Designing a minibinder for Centromere protein S

The site on Centromere protein S (isoform 3) poses a mixed chemical problem. Its helices present greasy side chains and aromatic rings alongside arginines and acidic residues, so a binder has to cover nonpolar surface while leaving nearby polar groups with either water or a partner.

Target sequence: MEEEAETEEQQRFSYQQRLKAAVHYTVGCLCEEVALDKEMQFSKQTIAAISELTFRQCENFAKDLEMFASICRKRQE

Starting binder, 70 residues in three helices: SSEKALTQALKIIFRMILEDLKDKDSPKSIRLKNAINKLIIALDKIENGEISPDSEEFVDAVDEVADAAN

In silico complex, binder last:
Amino acid sequence: MEEEAETEEQQRFSYQQRLKAAVHYTVGCLCEEVALDKEMQFSKQTIAAISELTFRQCENFAKDLEMFASICRKRQE
Amino acid sequence: SSEKALTQALKIIFRMILEDLKDKDSPKSIRLKNAINKLIIALDKIENGEISPDSEEFVDAVDEVADAAN
Repeated sequence: MEEEAETEEQQRFSYQQRLKAAVHYTVGCLCEEVALDKEMQFSKQTIAAISELTFRQCENFAKDLEMFASICRKRQE
Repeated sequence: SSEKALTQALKIIFRMILEDLKDKDSPKSIRLKNAINKLIIALDKIENGEISPDSEEFVDAVDEVADAAN
């Protein structure tokens, strides 16, 4: 039972890490385009910080969405 | 669940990125848009239970975004 829970937690962790990677790559590409348009460059550290902030804001937004969905469900009852 | 809501939030972000790129026609931009579309499709399938988060389709979509970013 505990190993099954660890396996499920490990699968969830792997999914979250892949989502983080996808955010990192896409934000990096956007930063590159902005840099070209504005004739500037972003450091790797800056891109990583923007990507981490983006992912954390998505996590926070997801928590807010679940809260609103719960409230809406209660109102219909 | 939290995971499903996170997936939906990230699809919104990826669609916004696609919209920002819609007027970019370089070969790199086209590859990136195509890779992001595949990623969104895979995320839709994960939400519907059609594929697993460990599936080759999802892993390949992330890898294609990584390749397009280079």

All structures and binding outcomes here come from computation, and none from experiment.

In the starting model, binder helix 1 lays Leu6, Leu10, Ile13, Phe14 and Ile17 against the target, while helices 2 and 3 meet the stretch from target Tyr15 to Glu32. Each design is compared with the parent sequence, meaning the best one so far. Residues belong to the binder unless identified as the target's.

Design 1. What comes of methionine in place of Phe14 in helix 1, with tryptophan in place of Pro53 in the loop before helix 3? Prediction: Computed binding goes down. In the parent, Phe14 rests against target Ala22, Val23 and Thr26, and Pro53 against target Tyr15. The variant cannot be placed reliably, and the effects of the two substitutions cannot be separated.

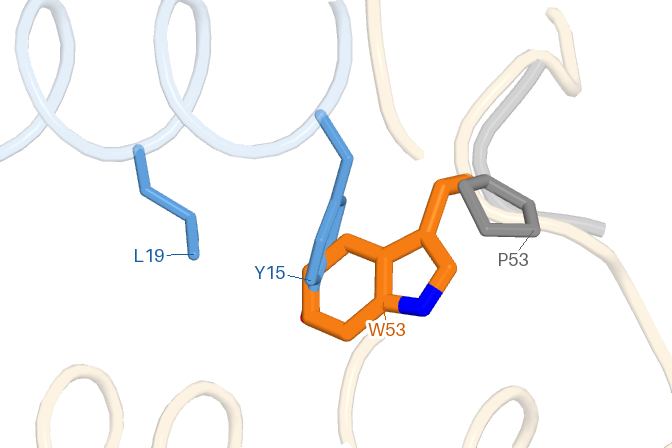
Tryptophan in place of Pro53, overlaid on the parent's pose near target Tyr15 and Leu19, with the old side chain gray, the new one orange and target residues blue. The close-ups each come from a single predicted structure, whose polar contacts are dashed; the description keeps to bonds found in a majority of the models.

Design 2. How does tyrosine in place of Val62, in helix 3, fare? Prediction: The modelled interaction gets much stronger. Valine only grazes target Arg18, whereas tyrosine lies against target Arg18, Ala21 and Tyr25. The ring probably covers surface that valine is too short to reach. Elsewhere, Leu21 gains contact with target Leu30 and Val59 leaves target Arg18. This design becomes the parent sequence.

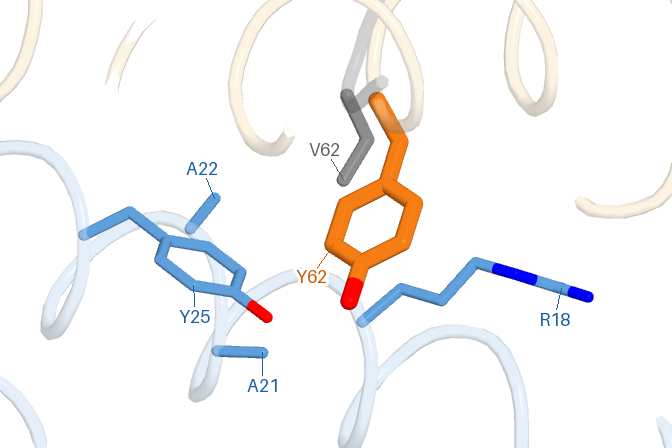
Tyrosine in place of Val62, with target Arg18, Ala21, Ala22 and Tyr25.

Design 3. What about aspartate in place of Phe58 and glutamate in place of Ala66, both in helix 3? Prediction: The pair is predicted to be very harmful. Phe58 ordinarily nestles among target Tyr15, Arg18 and Leu19, and Ala66 meets target Tyr25. No dependable complex emerges. Burying acids at these nonpolar contacts is plausibly costly, though either substitution could dominate.

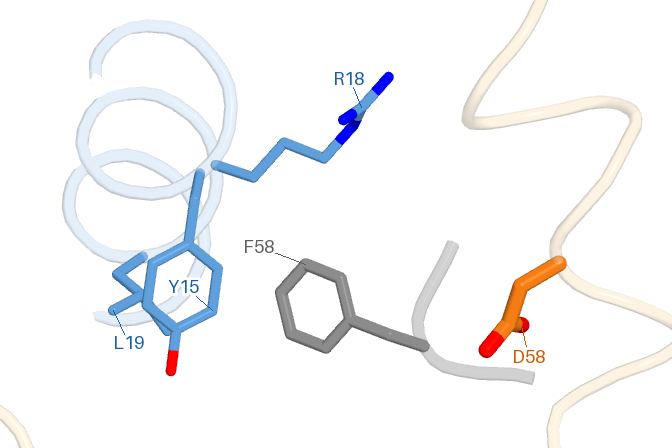
Aspartate in place of Phe58, overlaid on the parent's pose beside target Tyr15, Arg18 and Leu19.

Design 4. Does methionine in place of Leu21, late in helix 1, change anything? Prediction: The design is less likely to bind, by the model. Leucine touches target Leu30, but the more flexible methionine finds no lasting partner, which may explain the decline. Lys24 also switches its salt bridge from target Asp37 to Glu33.

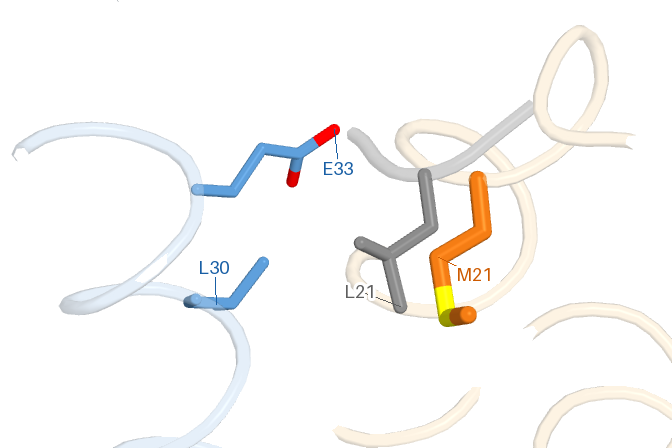
Methionine in place of Leu21, with target Leu30 and Glu33.

Design 5. What follows from asparagine in place of Ser2 in helix 1, plus arginine in place of Phe58? Prediction: Computed binding goes down sharply. The parent has a backbone hydrogen bond between Ser2 and target Glu66, and its Phe58 ring sits against target Tyr15, Arg18 and Leu19. Arginine might be repelled by target Arg18, but the variant's position is uncertain and neither substitution is tested alone.

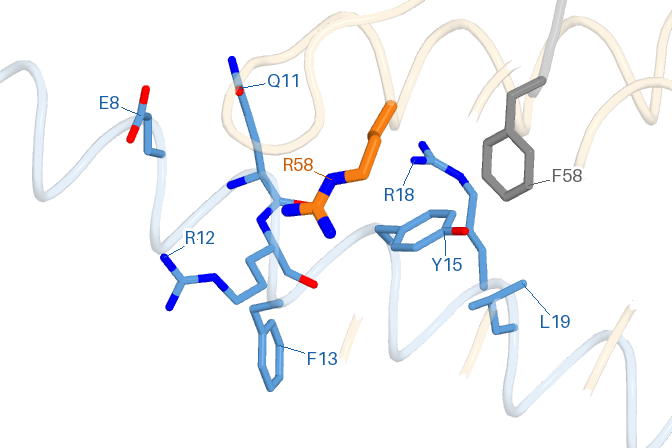
Arginine in place of Phe58, overlaid on the parent's pose near target residues including Arg12, Tyr15, Arg18 and Leu19.

Design 6. What is the effect of glutamate in place of Ile17 in helix 1, together with valine in place of Tyr62? Prediction: The modelled interaction gets much weaker. In the parent, Ile17 touches target Thr26 and Tyr62 spans target Arg18, Ala21 and Tyr25; the new contacts are unresolved. Undoing design 2 could account for a large loss by itself, so the glutamate's share is unknown.

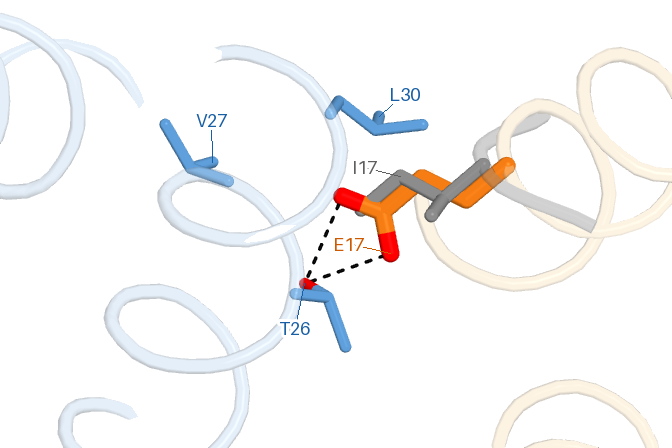
Glutamate in place of Ile17, with target Thr26, Val27 and Leu30.

Design 7. How about lysine in place of Glu3 in helix 1 and leucine in place of Tyr62? Prediction: The combination is predicted to be strongly deleterious. Glu3 lies against target Tyr15 in the parent, and the variant has no trustworthy placement. Leucine may not match the tyrosine's reach to target Ala21 and Tyr25, although the charge reversal could also matter.

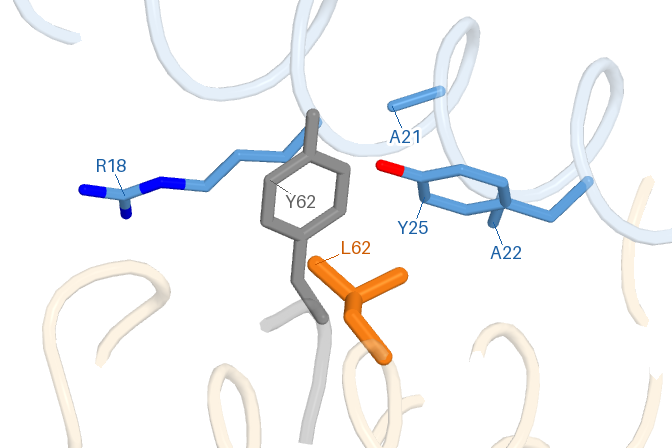
Leucine in place of Tyr62, with target Arg18, Ala21, Ala22 and Tyr25.

Design 8. What does leucine in place of Phe14 do on its own? Prediction: The design is far less likely to bind, by the model. Phenylalanine covers target Ala22 and Val23, while the leucine variant settles into no clear binding arrangement. Both side chains are hydrophobic, which suggests that the ring's size or flatness matters here.

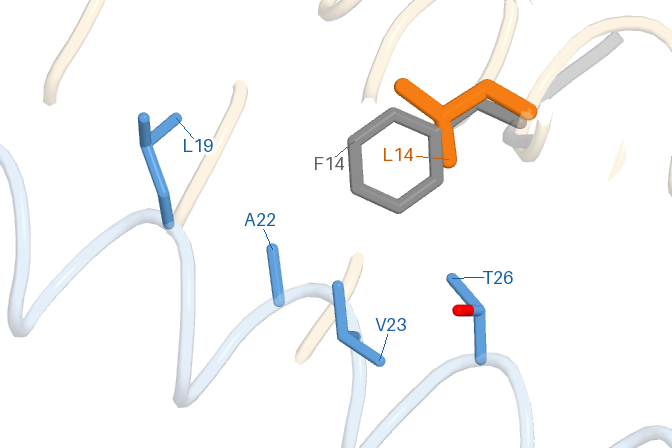
Leucine in place of Phe14, with target Leu19, Ala22, Val23 and Thr26.

Design 9. What happens with methionine in place of Ser29 in helix 2 and valine in place of Pro53? Prediction: Computed binding goes up. Position 29 exchanges a hydrogen bond to target Glu33 for packing against the same residue. Val53 keeps the proline's contact with target Tyr15 and adds target Gln11, and Val59 regains target Arg18. Broader packing may be the reason, with neither substitution isolated. Both carry forward into the parent sequence.

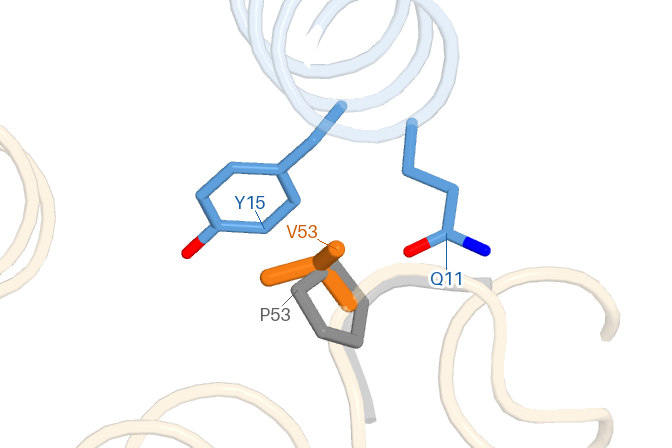
Valine in place of Pro53, with target Gln11 and Tyr15.

Design 10. Where does serine in place of Met29, with proline in place of Tyr62, lead? Prediction: Together they are predicted to be very harmful. In the parent, Met29 meets target Glu33, and Tyr62 covers target Arg18, Ala21, Ala22 and Tyr25. The variant's contacts cannot be assigned. Proline lacks a backbone amide hydrogen and may disrupt helix 3, but losing the methionine could contribute.

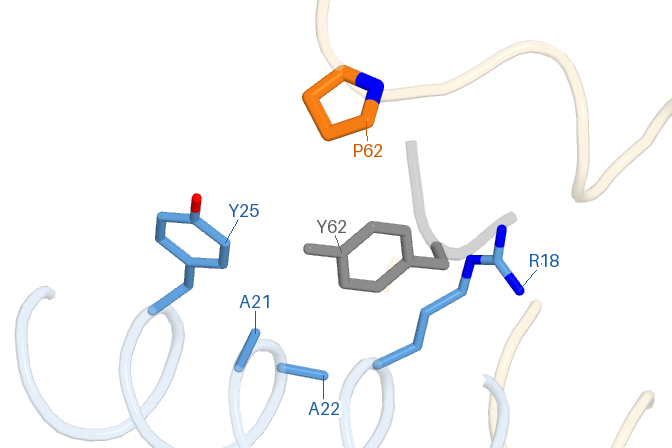
Proline in place of Tyr62, overlaid on the parent's pose beside target Arg18, Ala21, Ala22 and Tyr25.

Design 11. And valine in place of Tyr62 alone? Prediction: The substitution is predicted to be roughly neutral. Valine retains only target Arg18, giving up target Ala21, Ala22 and Tyr25, while helix 1 adjusts and Ile12 meets target Phe61. The contrast with design 2 suggests that tyrosine matters less once Met29 and Val53 are present, though the contacts do not show why. The parent sequence keeps Tyr62.

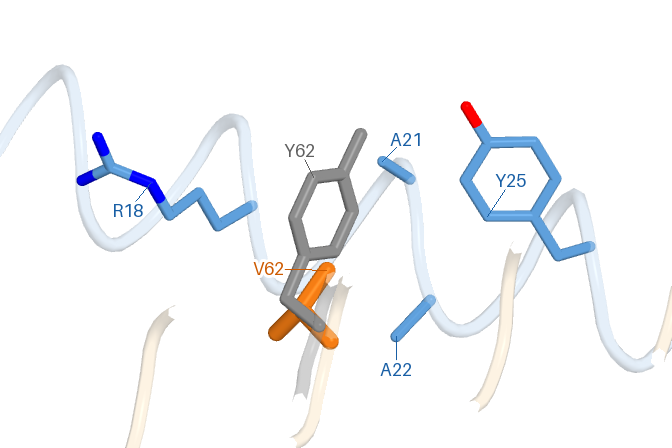
Valine in place of Tyr62, with target Arg18, Ala21, Ala22 and Tyr25.

Design 12. How does the loop respond to tryptophan in place of Val53? Prediction: The modelled interaction gets far weaker. Valine fits against target Gln11 and Tyr15, and with tryptophan no reliable complex is found. The large indole ring probably needs more room than this spot offers.

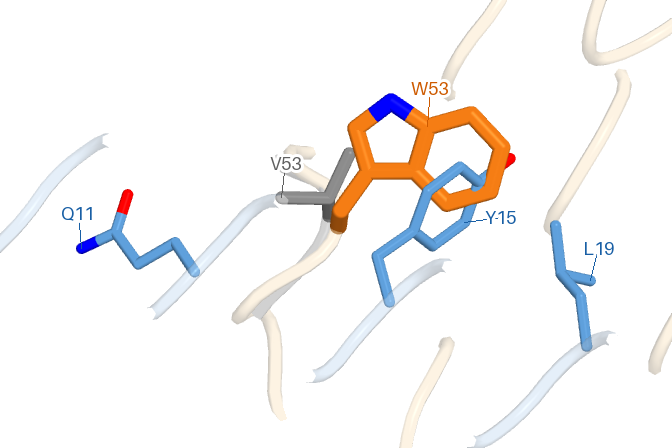
Tryptophan in place of Val53, overlaid on the parent's pose near target Gln11, Tyr15 and Leu19.

Design 13. What results from alanine in place of Ser1 at the chain's tip and aspartate in place of Ile46 in helix 2? Prediction: Computed binding goes down steeply. Ser1 only brushes target Glu66, whereas Ile46 presses on target Tyr15. A charge against that ring is the likelier cause, but the substitutions come together and the variant's placement is doubtful.

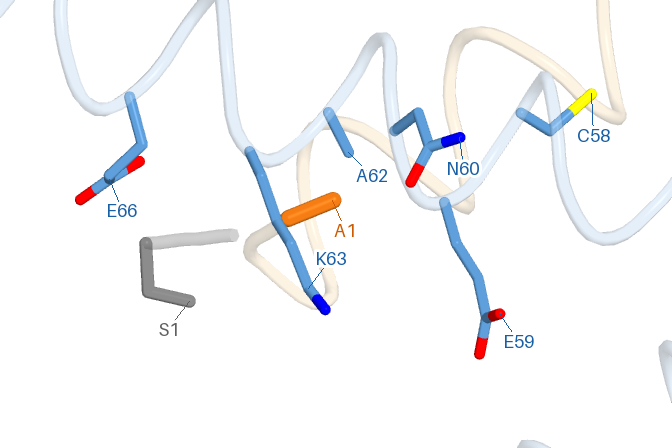
Alanine in place of Ser1, overlaid on the parent's pose near target residues including Glu59, Ala62, Lys63 and Glu66.

Design 14. What does asparagine in place of Asp54, in the loop before helix 3, bring? Prediction: It is predicted to be harmless, with no clear gain. Aspartate both touches target Gln11 and hydrogen bonds to it, while the similarly sized asparagine keeps just the packing. That bond seems to be worth little. Asp54 stays in the parent sequence.

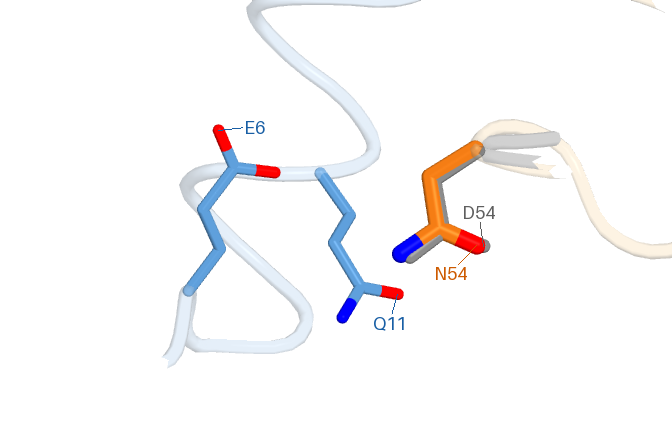
Asparagine in place of Asp54, with target Glu6 and Gln11.

Design 15. How does aspartate in place of Met29 compare with the parent? Prediction: The modelled interaction gets weaker. Methionine lies along target Glu33, whereas aspartate brings a second negative charge close to it, so repulsion is a reasonable explanation. Nearby, Ile17 takes over from Asp20 in contacting target Leu30.

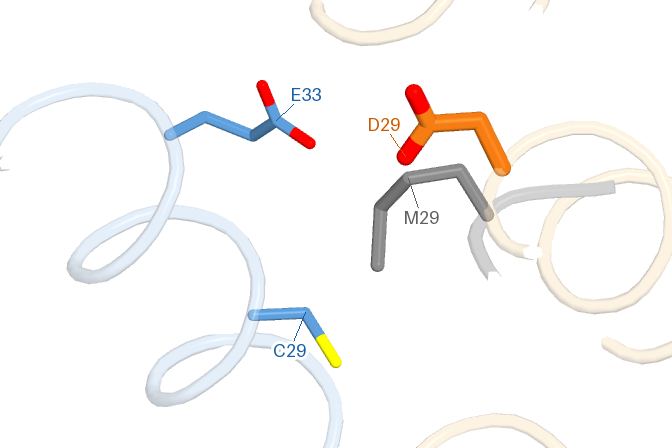
Aspartate in place of Met29, with target Cys29 and Glu33.

Design 16. What about phenylalanine in place of Val53? Prediction: By the model, this design is much less likely to bind. The valine's fit against target Gln11 and Tyr15 gives way to an uncertain arrangement. Taken with design 12, this points to limited space for aromatic bulk at this loop position.

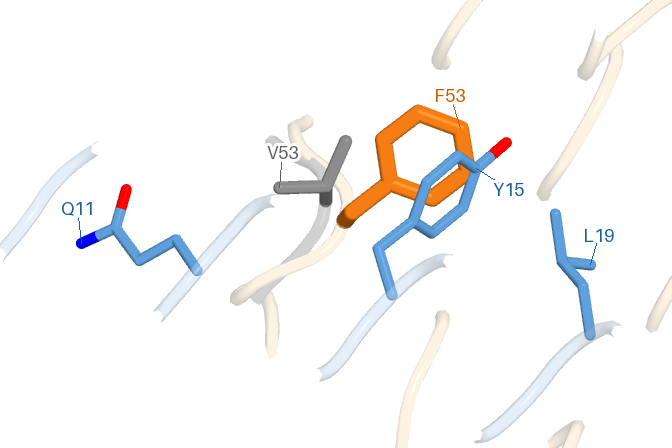
Phenylalanine in place of Val53, overlaid on the parent's pose near target Gln11, Tyr15 and Leu19.

Design 17. What comes of tyrosine in place of Phe14? Prediction: The substitution is predicted to be beneficial. Phenylalanine simply rests on target Ala22 and Val23. Tyrosine hydrogen bonds to their backbone and to target Thr26, against which it also packs. It appears to keep the useful ring while adding a hydroxyl where polar partners are available. Gln8 also gains contact with target Leu65 as Ala5 loses it. This design becomes the parent sequence.

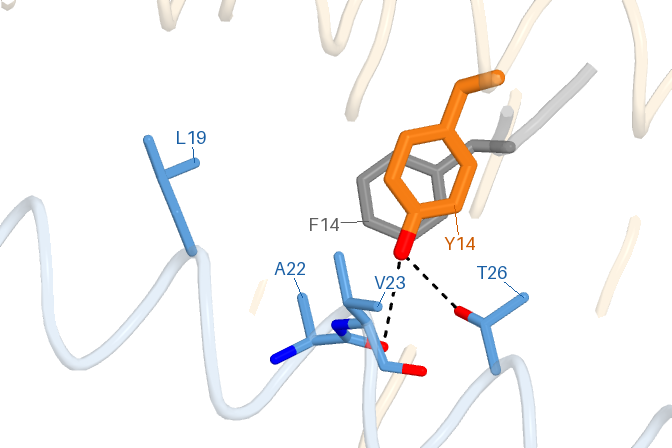
Tyrosine in place of Phe14, with target Leu19, Ala22, Val23 and Thr26.

Design 18. How do tyrosine in place of Ile13 in helix 1 and leucine in place of Ile46 fare together? Prediction: They are predicted to be strongly deleterious. Ile13 sits against target Cys58 and Phe61, and Ile46 against target Tyr15, but the variant yields no credible complex. Crowding at position 13, altered branching at position 46, or both could be responsible.

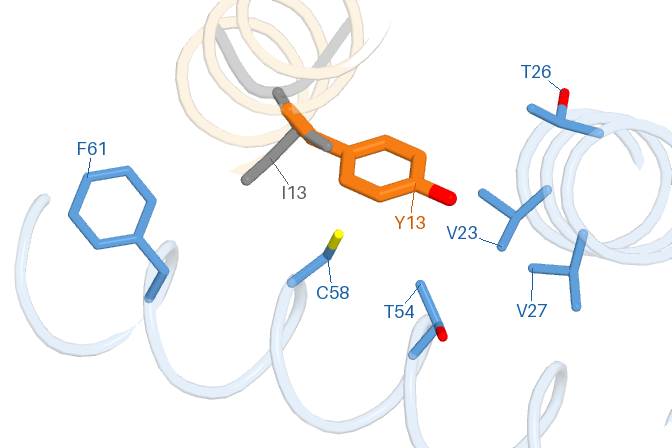
Tyrosine in place of Ile13, with target residues including Val23, Thr54, Cys58 and Phe61.

Design 19. What is the effect of glutamate in place of Phe58? Prediction: Computed binding goes down by a wide margin. Glutamate still touches target Tyr15 and forms a salt bridge with target Arg18, but lacks the ring's packing against target Arg18 and Leu19. Asp54 also leaves target Gln11 to pair with target Arg18. The new salt bridges apparently cannot repay the lost nonpolar contact.

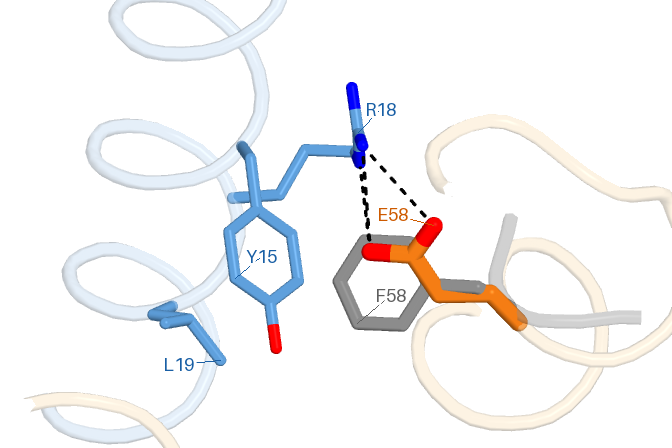
Glutamate in place of Phe58, with target Tyr15, Arg18 and Leu19.

The best overall is design 17, which differs from the start by Tyr14, Met29, Val53 and Tyr62. Its interface is modelled with confidence, and its predicted binding is far stronger than that of the starting binder.

Final sequence: SSEKALTQALKIIYRMILEDLKDKDSPKMIRLKNAINKLIIALDKIENGEISVDSEEFVDAYDEVADAAN

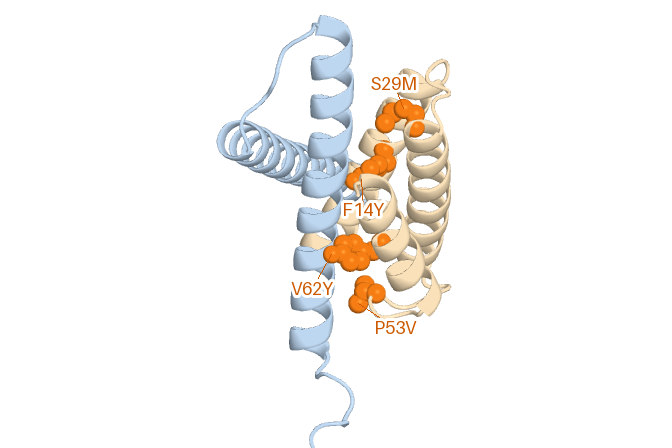
The whole final complex, with the target pale blue, the binder pale orange and the side chains that differ from the start as orange spheres.

What does this target want from a binder? The predictions favor a broad hydrophobic face with aromatic rings at particular positions. Phe58 covers target Tyr15, Arg18 and Leu19. Position 14 favors a ring over leucine, and tyrosine most of all, probably for its hydrogen bonds around target Ala22, Val23 and Thr26. Tyr62 reaches from target Arg18 to Tyr25, although valine does about as well when Met29 and Val53 are present.

Around these rings, the predictions favor aliphatic side chains: Leu21 against target Leu30, and the pairing of a compact Val53 near target Gln11 and Tyr15 with Met29 along target Glu33. Leu6, Leu10, Ile13 and Ile46 extend the modelled nonpolar face, and Lys24 and Lys28 pair with the target's acidic Glu32, Glu33 and Asp37, though none of these binder residues is varied alone.

The predictions argue against charge at position 58, an acid at position 29 and large aromatics at position 53. With less certainty, because they appear only in paired substitutions, proline at position 62 and aspartate at position 46 are also best avoided.